Q: An arginine on one of the target's helices faces a cluster of antibody glutamates. What are these proteins?

A: The target is an excisionase family DNA-binding protein from Agathobaculum, and the binder is an antibody Fv. Every structure and outcome here is computed, not measured.

Q: The target sequence is: MKTQITITNSTTLNDLPDVLTVATLAAYLHTTRQNICKMLIAGEIRSVKVGRSYRVPKVFLQEFLKGSSQQPA

The starting antibody, numbered sequentially along each chain, is: VH: QVQLQESGAEVMKPGASVKISCKATGYNVKDYFMEWVKQRPGHGLEWIGEIHIGFGMEYYNEKFKGKATFTADTSSNTAYMQLSSLTSEDSAVYYCAREENANYYWGQGTTLTVSS VL: DIELTQSPATLSVTPGDSVSLSCRASQSVLRVLHWYQQKSHESPRLLIKYASTLASGIPSRFSGSGSGTDFTLSINSVETEDFGMYFCQQGLDSNYTFGGGTKLEIK

Backbone model:
Amino acid sequence: MKTQITITNSTTLNDLPDVLTVATLAAYLHTTRQNICKMLIAGEIRSVKVGRSYRVPKVFLQEFLKGSSQQPA
Amino acid sequence: QVQLQESGAEVMKPGASVKISCKATGYNVKDYFMEWVKQRPGHGLEWIGEIHIGFGMEYYNEKFKGKATFTADTSSNTAYMQLSSLTSEDSAVYYCAREENANYYWGQGTTLTVSS
Amino acid sequence: DIELTQSPATLSVTPGDSVSLSCRASQSVLRVLHWYQQKSHESPRLLIKYASTLASGIPSRFSGSGSGTDFTLSINSVETEDFGMYFCQQGLDSNYTFGGGTKLEIK
């Protein structure tokens, strides 16, 4: 992990689109596309798999960031 | 030393299918995303999609779903893109490219001409 | 799809001039915007990744800036090998898109 990808301090969840790409997740979480792919396959970030592609609604990133199984009523 | 070598130019008739190859040297094709890009004069560059063989992931631009299909042969270290039901709109230069953290290594391009 | 609008379409300059090329996105792409150079009959070459990071092997006369919707590629003291097409590309949306390009040509 030698590549630094920095999202500015002003970047928030509100700045993100409703459905996220692997590149966007990597930039937001300060990690690589490779690591994001591993996390999606392992289910560490919840996703919707359509055929061979993973789709990550922003609400699933919010779940990951909270680190809990709590869900809004 | 990463190098991508694409197959040679193709001249095809409408309705045919074509398979463009992209042979990788200097790395294992299964370990990185392979991007596919279309370039037509006057239309600029269009992203077709990408495949990561090792992770079993594919992503297609909606415009190219049903038109393009990605495969690979890990024993020959070669990625492929098949284009089906060719029309004159498919006449273009097609690139493969390896992506790693926005670093791209591009093939030399394959010119496809579709004419009646 | 996120539309990228590049301006100007053509920029005529003399070697030694400093120039700026604009790319505007129809909605925020954060910093997930990349710049490519393409010369006649060649494949694209990555210049700048993630708005401002210089790609490996690219001369320091190239630089990038911006975030959100407005991005700039700058070339300090254009050299003769710099003439050609320049494209921006966004990778935030699942359907990656390219700008229409700016042609940098000799005056």

Is the mutant with heavy Asp31Lys, heavy Tyr59Arg and light Leu30Val worth pursuing?

A: No, it is predicted to bind worse. Heavy Tyr59 rests on target Ser53 and hydrogen-bonds to target Tyr54's backbone. Arginine loses both and approaches target Arg33, plausibly repelling it. Heavy Lys31 keeps a backbone bond to target Gln34, light Val30 trades target Asp15 and Leu16 for Thr11, and the pose shifts.

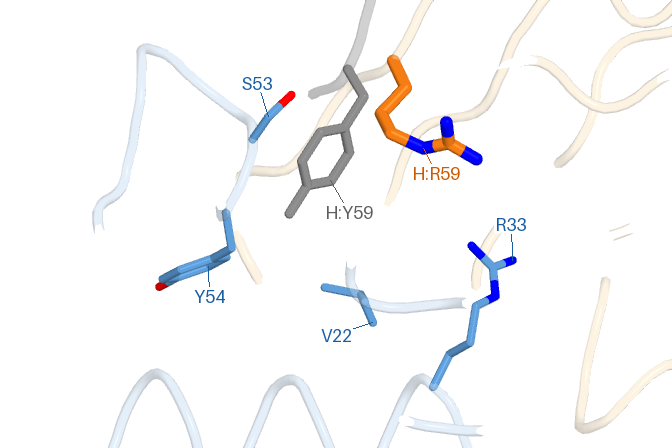
Heavy Tyr59Arg near target Arg33, Ser53 and Tyr54, with the old side chain gray, the new orange and the target blue. Only one of the repeated predictions is pictured each time, with dashes for its possible hydrogen bonds; the text follows the consensus of the predictions, so the two can differ.

Q: How do heavy Gly56Gln, heavy Glu58Trp and light Tyr96Asp affect the bound state?

A: It is predicted to be greatly destabilised, with no reliable pose. Heavy Glu58, in CDR-H2, forms a salt bridge with target Arg52 that tryptophan cannot make. The other replaced residues only graze the target.

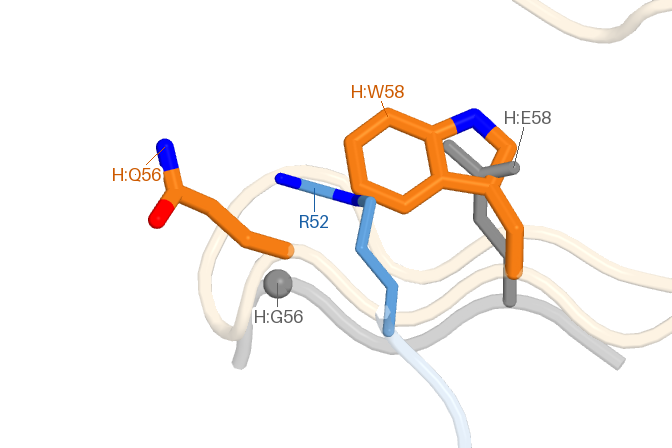
Heavy Glu58Trp and Gly56Gln beside target Arg52, overlaid on the earlier pose.

Q: Which way do heavy Phe33Asp and Glu58Phe push binding?

A: Sharply downward in the prediction, which finds no dependable pose. The same salt bridge is forfeited, along with the CDR-H1 ring lying against target Arg33 and Cys37.

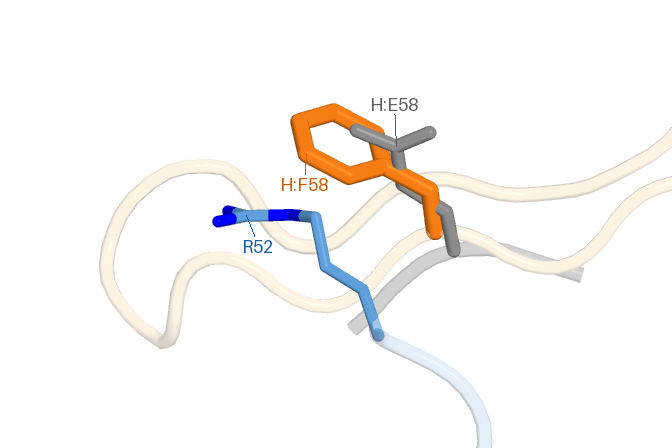
Heavy Glu58Phe beside target Arg52, overlaid on the earlier pose.

Q: Are heavy Phe33Tyr and Phe55Asp bad news for binding?

A: Yes, very bad as modelled, leaving the pose uncertain. Heavy Phe55 covers target Gln34, Cys37, Lys38 and Ile41. A small, charged aspartate probably suits that partly greasy surface poorly, though the tyrosine may contribute.

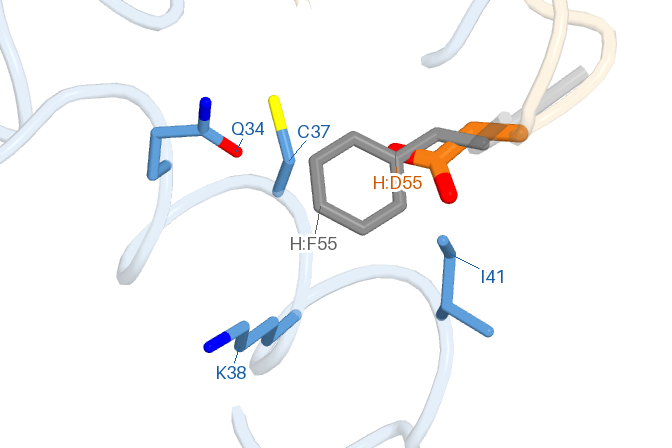
Heavy Phe55Asp against target Gln34, Cys37, Lys38 and Ile41, overlaid on the earlier pose.

Q: Do heavy Gly56Asp, heavy Asn101Asp and light Asp93Gln make the binder stickier?

A: Yes, it is predicted to be stickier, and becomes the best design so far. Where glycine barely reaches target Arg52, heavy Asp56 makes a salt bridge. Heavy Asp101 settles against target Thr32, while light Gln93 stays peripheral. The charge pairing may help, but isn't tested alone.

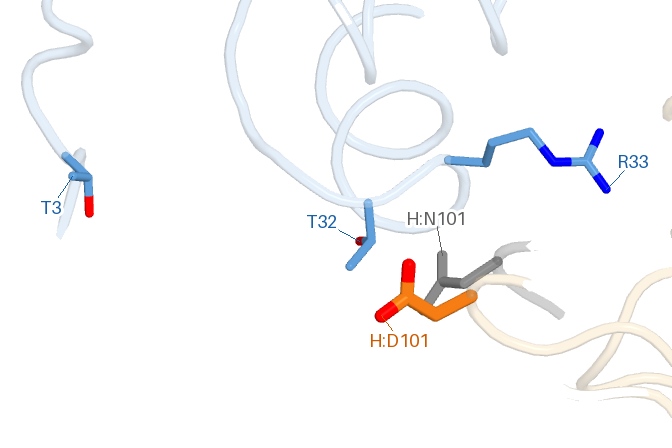
Heavy Asn101Asp near target Thr3, Thr32 and Arg33.

Q: Is adding heavy Glu50Thr, heavy Asp56Arg and light Leu92Phe worthwhile?

A: Not for predicted binding, which is about unchanged, so they are dropped. Heavy Thr50 reduces a salt bridge with target Arg33 to a hydrogen bond, and heavy Arg56 puts like charge beside target Arg52. Light Phe92 spreads from target Thr24 onto Leu16 and Ala27, perhaps compensating.

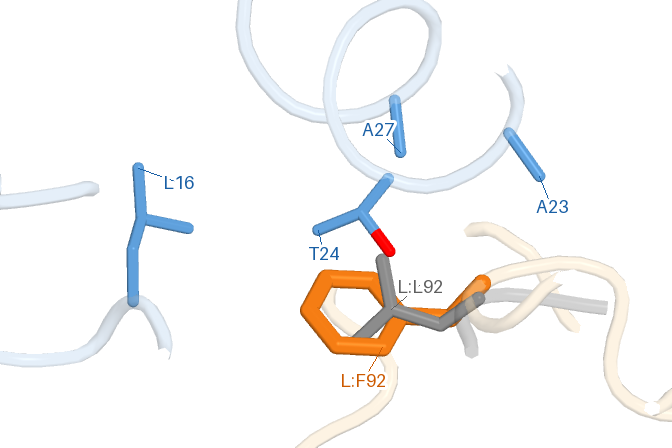
Light Leu92Phe near target Leu16, Thr24 and Ala27.

Q: What do heavy Tyr59Trp, light Leu92Tyr and light Ser94Gln do to the bound state?

A: They stabilise it in the prediction, and all carry forward. Heavy Trp59 gives up tyrosine's hydrogen bond but spans target Thr21, Ser53 and Arg55. In CDR-L3, Tyr92 extends onto target Ala27, and Gln94 hydrogen-bonds to target Thr21, which serine only brushes. Longer side chains seem to cover more surface. Heavy Asp56 also gains a salt bridge to target Lys49.

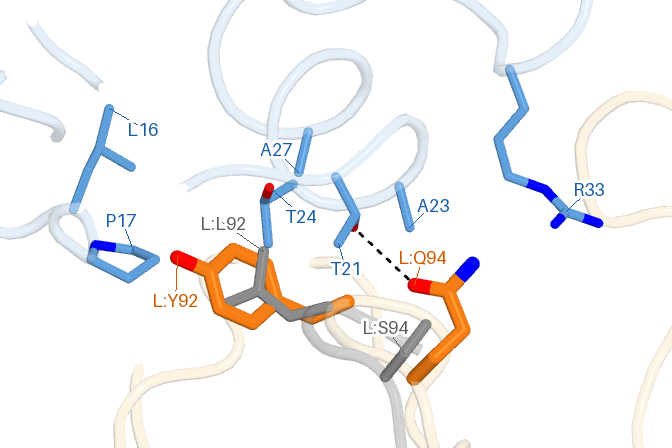
Light Leu92Tyr and Ser94Gln near target Thr21, Thr24 and Ala27.

Q: In which direction do light Gln93Asp and Tyr96Phe move binding?

A: Upward, by prediction, giving a new best design so far. Light Phe96 still lies against target Ala23 and Arg33 but loses tyrosine's hydrogen bond to that arginine. The restored light Asp93 makes little contact. Light Gln94 now bonds to target Ala23's backbone instead of Thr21, so a subtle refitting may explain the gain.

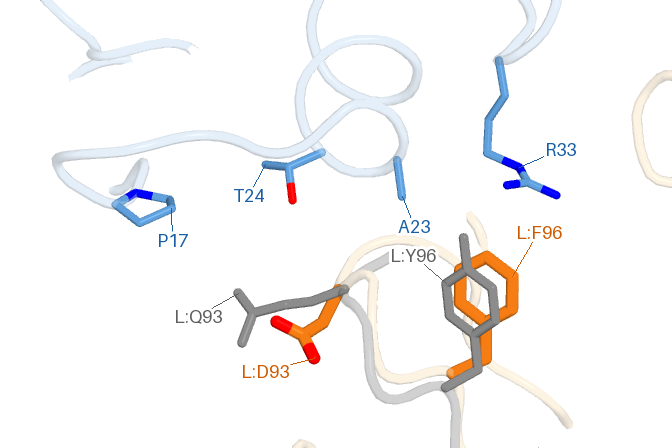
Light Tyr96Phe and Gln93Asp near target Ala23, Thr24 and Arg33.

Q: Do heavy Phe33Thr, His52Phe and Glu99Met spell trouble?

A: Yes, predicted binding is far worse. Heavy Thr33 and Met99 hardly reach target Arg33, removing ring packing and a salt bridge. Heavy Phe52 gains contact with target Gln34 and Cys37, apparently too little to compensate.

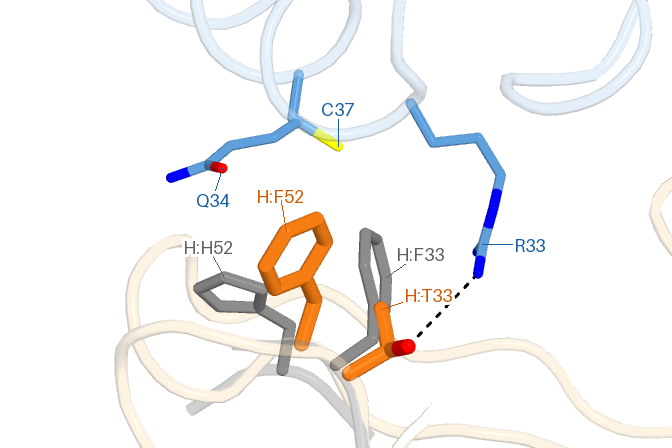
Heavy Phe33Thr and His52Phe near target Arg33, Gln34 and Cys37.

Q: Is the binder stickier with heavy Asp56Trp, light Gln94Trp and light Phe96Tyr?

A: No, it is expected to be far less sticky, and no trustworthy pose emerges. Tryptophan cannot replace heavy Asp56's salt bridges, and may be too bulky where light Gln94 meets target Thr21 and Ala23.

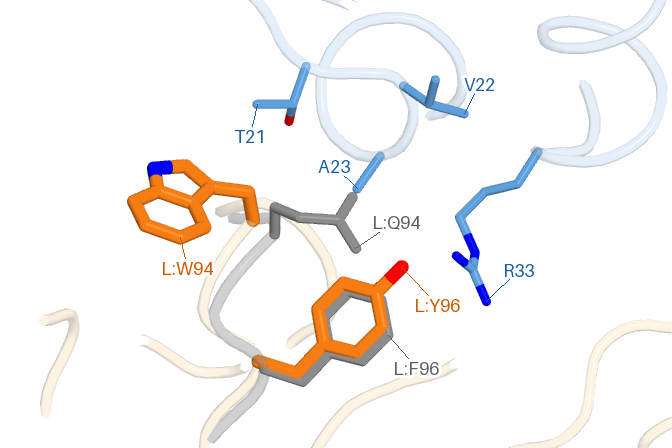
Light Gln94Trp and Phe96Tyr near target Thr21, Ala23 and Arg33, overlaid on the earlier pose.

Q: Does the mutant with heavy Ile51Phe and light Leu30Ile merit pursuing?

A: No, modelled binding is worse. Heavy Phe51 gains packing against target Arg52, but light Ile30 leaves target Thr12 and Ala27 for Thr11, and heavy Asp56 loses target Lys49. Either loss might matter.

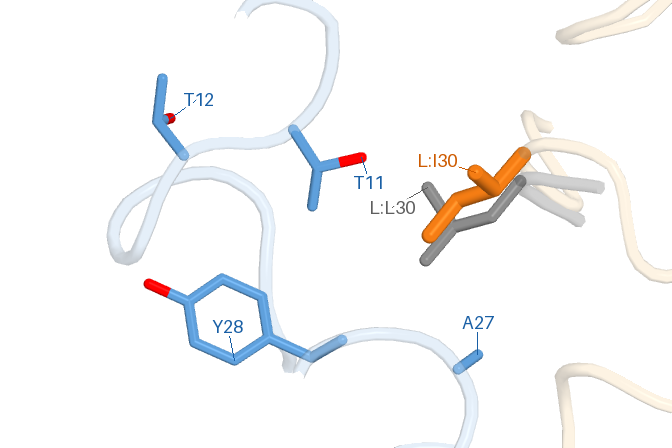
Light Leu30Ile near target Thr11, Thr12 and Ala27.

Q: How does the bound state respond to heavy Ile51Leu, light Tyr92Glu and light Asp93Asn?

A: It is strongly destabilised in the model. Light Glu92 hydrogen-bonds to target Thr24 but loses the ring's packing on target Leu16, Thr24 and Ala27. The other positions remain marginal, so a charge on this nonpolar patch is the likeliest cause.

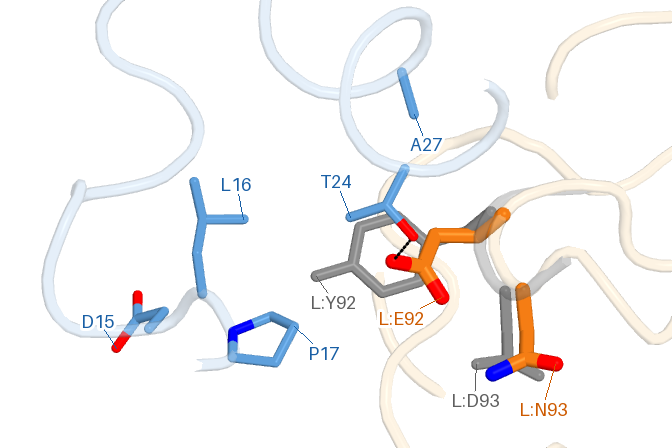
Light Tyr92Glu and Asp93Asn near target Leu16, Thr24 and Ala27.

Q: Where do light Gly91Glu and Phe96Tyr send binding?

A: Steeply downward, as predicted. Light Tyr96 regains its hydrogen bond to target Arg33, but the pose shifts and light Glu91 makes only glancing contacts. Earlier designs accommodate that tyrosine, so crowding where glycine sits beside target Ala23 seems more likely.

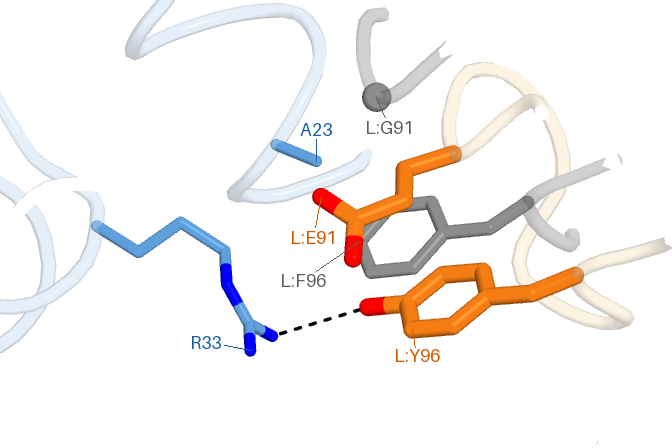
Light Gly91Glu and Phe96Tyr near target Ala23 and Arg33.

Q: Are heavy Phe33Asn, heavy Glu58Leu and light Gln94Arg bad news?

A: Yes, predicted binding falls greatly, without a credible pose. The ring against target Arg33 and the glutamate pairing with target Arg52 both go, and light Arg94 adds positive charge near an already basic surface.

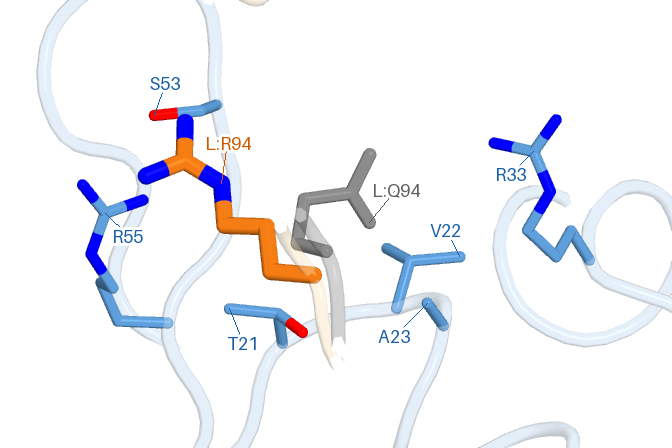
Light Gln94Arg near target Thr21, Arg33 and Arg55, overlaid on the earlier pose.

Q: Do heavy Asp31Gln, Trp59Ser and Glu99Asp increase stickiness?

A: No, it is predicted to stay about level, so they aren't kept. Heavy Gln31 preserves the backbone bond to target Gln34, and heavy Asp99 the salt bridge to target Arg33. Heavy Ser59 loses tryptophan's contacts, so that ring appears dispensable here; the contacts don't show why.

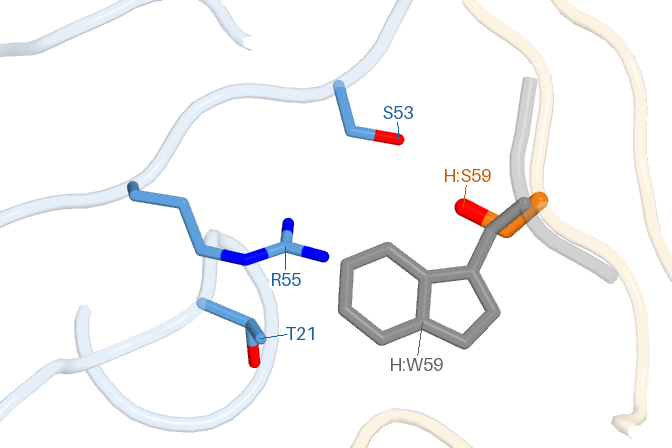
Heavy Trp59Ser near target Thr21, Ser53 and Arg55.

Q: Which design is best overall?

A: The one carrying heavy Gly56Asp, Tyr59Trp and Asn101Asp with light Leu92Tyr, Ser94Gln and Tyr96Phe. It is predicted to bind far better than the start, with a confidently modelled interface.

Its sequence is: VH: QVQLQESGAEVMKPGASVKISCKATGYNVKDYFMEWVKQRPGHGLEWIGEIHIGFDMEWYNEKFKGKATFTADTSSNTAYMQLSSLTSEDSAVYYCAREEDANYYWGQGTTLTVSS VL: DIELTQSPATLSVTPGDSVSLSCRASQSVLRVLHWYQQKSHESPRLLIKYASTLASGIPSRFSGSGSGTDFTLSINSVETEDFGMYFCQQGYDQNFTFGGGTKLEIK

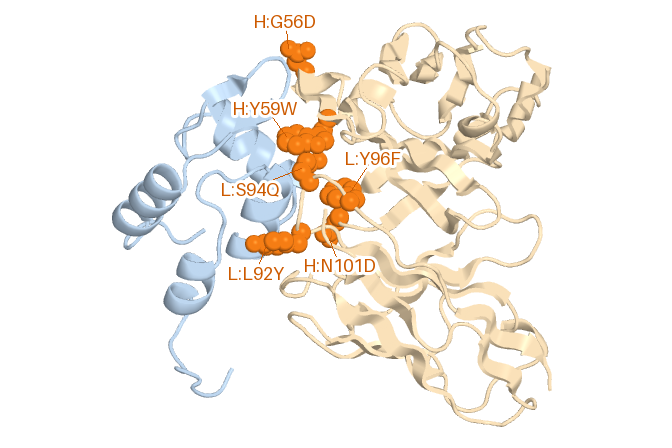
The final complex, with the target pale blue, the binder pale orange and the changed side chains as orange spheres.

Q: What does this target want from a binder?

A: The predictions favor acids and rings, though the mutations come in groups, leaving individual credit uncertain. Target Arg33 is met by acids at heavy 35, 50 and 99 and phenylalanines at heavy 33 and light 96. Target Arg52 and Lys49 suit acids in CDR-H2, with Glu58 more consistently favored than Asp56. Heavy Phe55 and an aromatic at light 92 cover the nonpolar patches, while light Gln94 fits against target Thr21 and Ala23.

Heavy 31 and 59 look more flexible, though arginine at 59 is suspect. The predictions discourage replacing heavy Phe33 or Glu58, putting acids at heavy 55 or light 92, enlarging light Gly91, and placing tryptophan or arginine at light 94.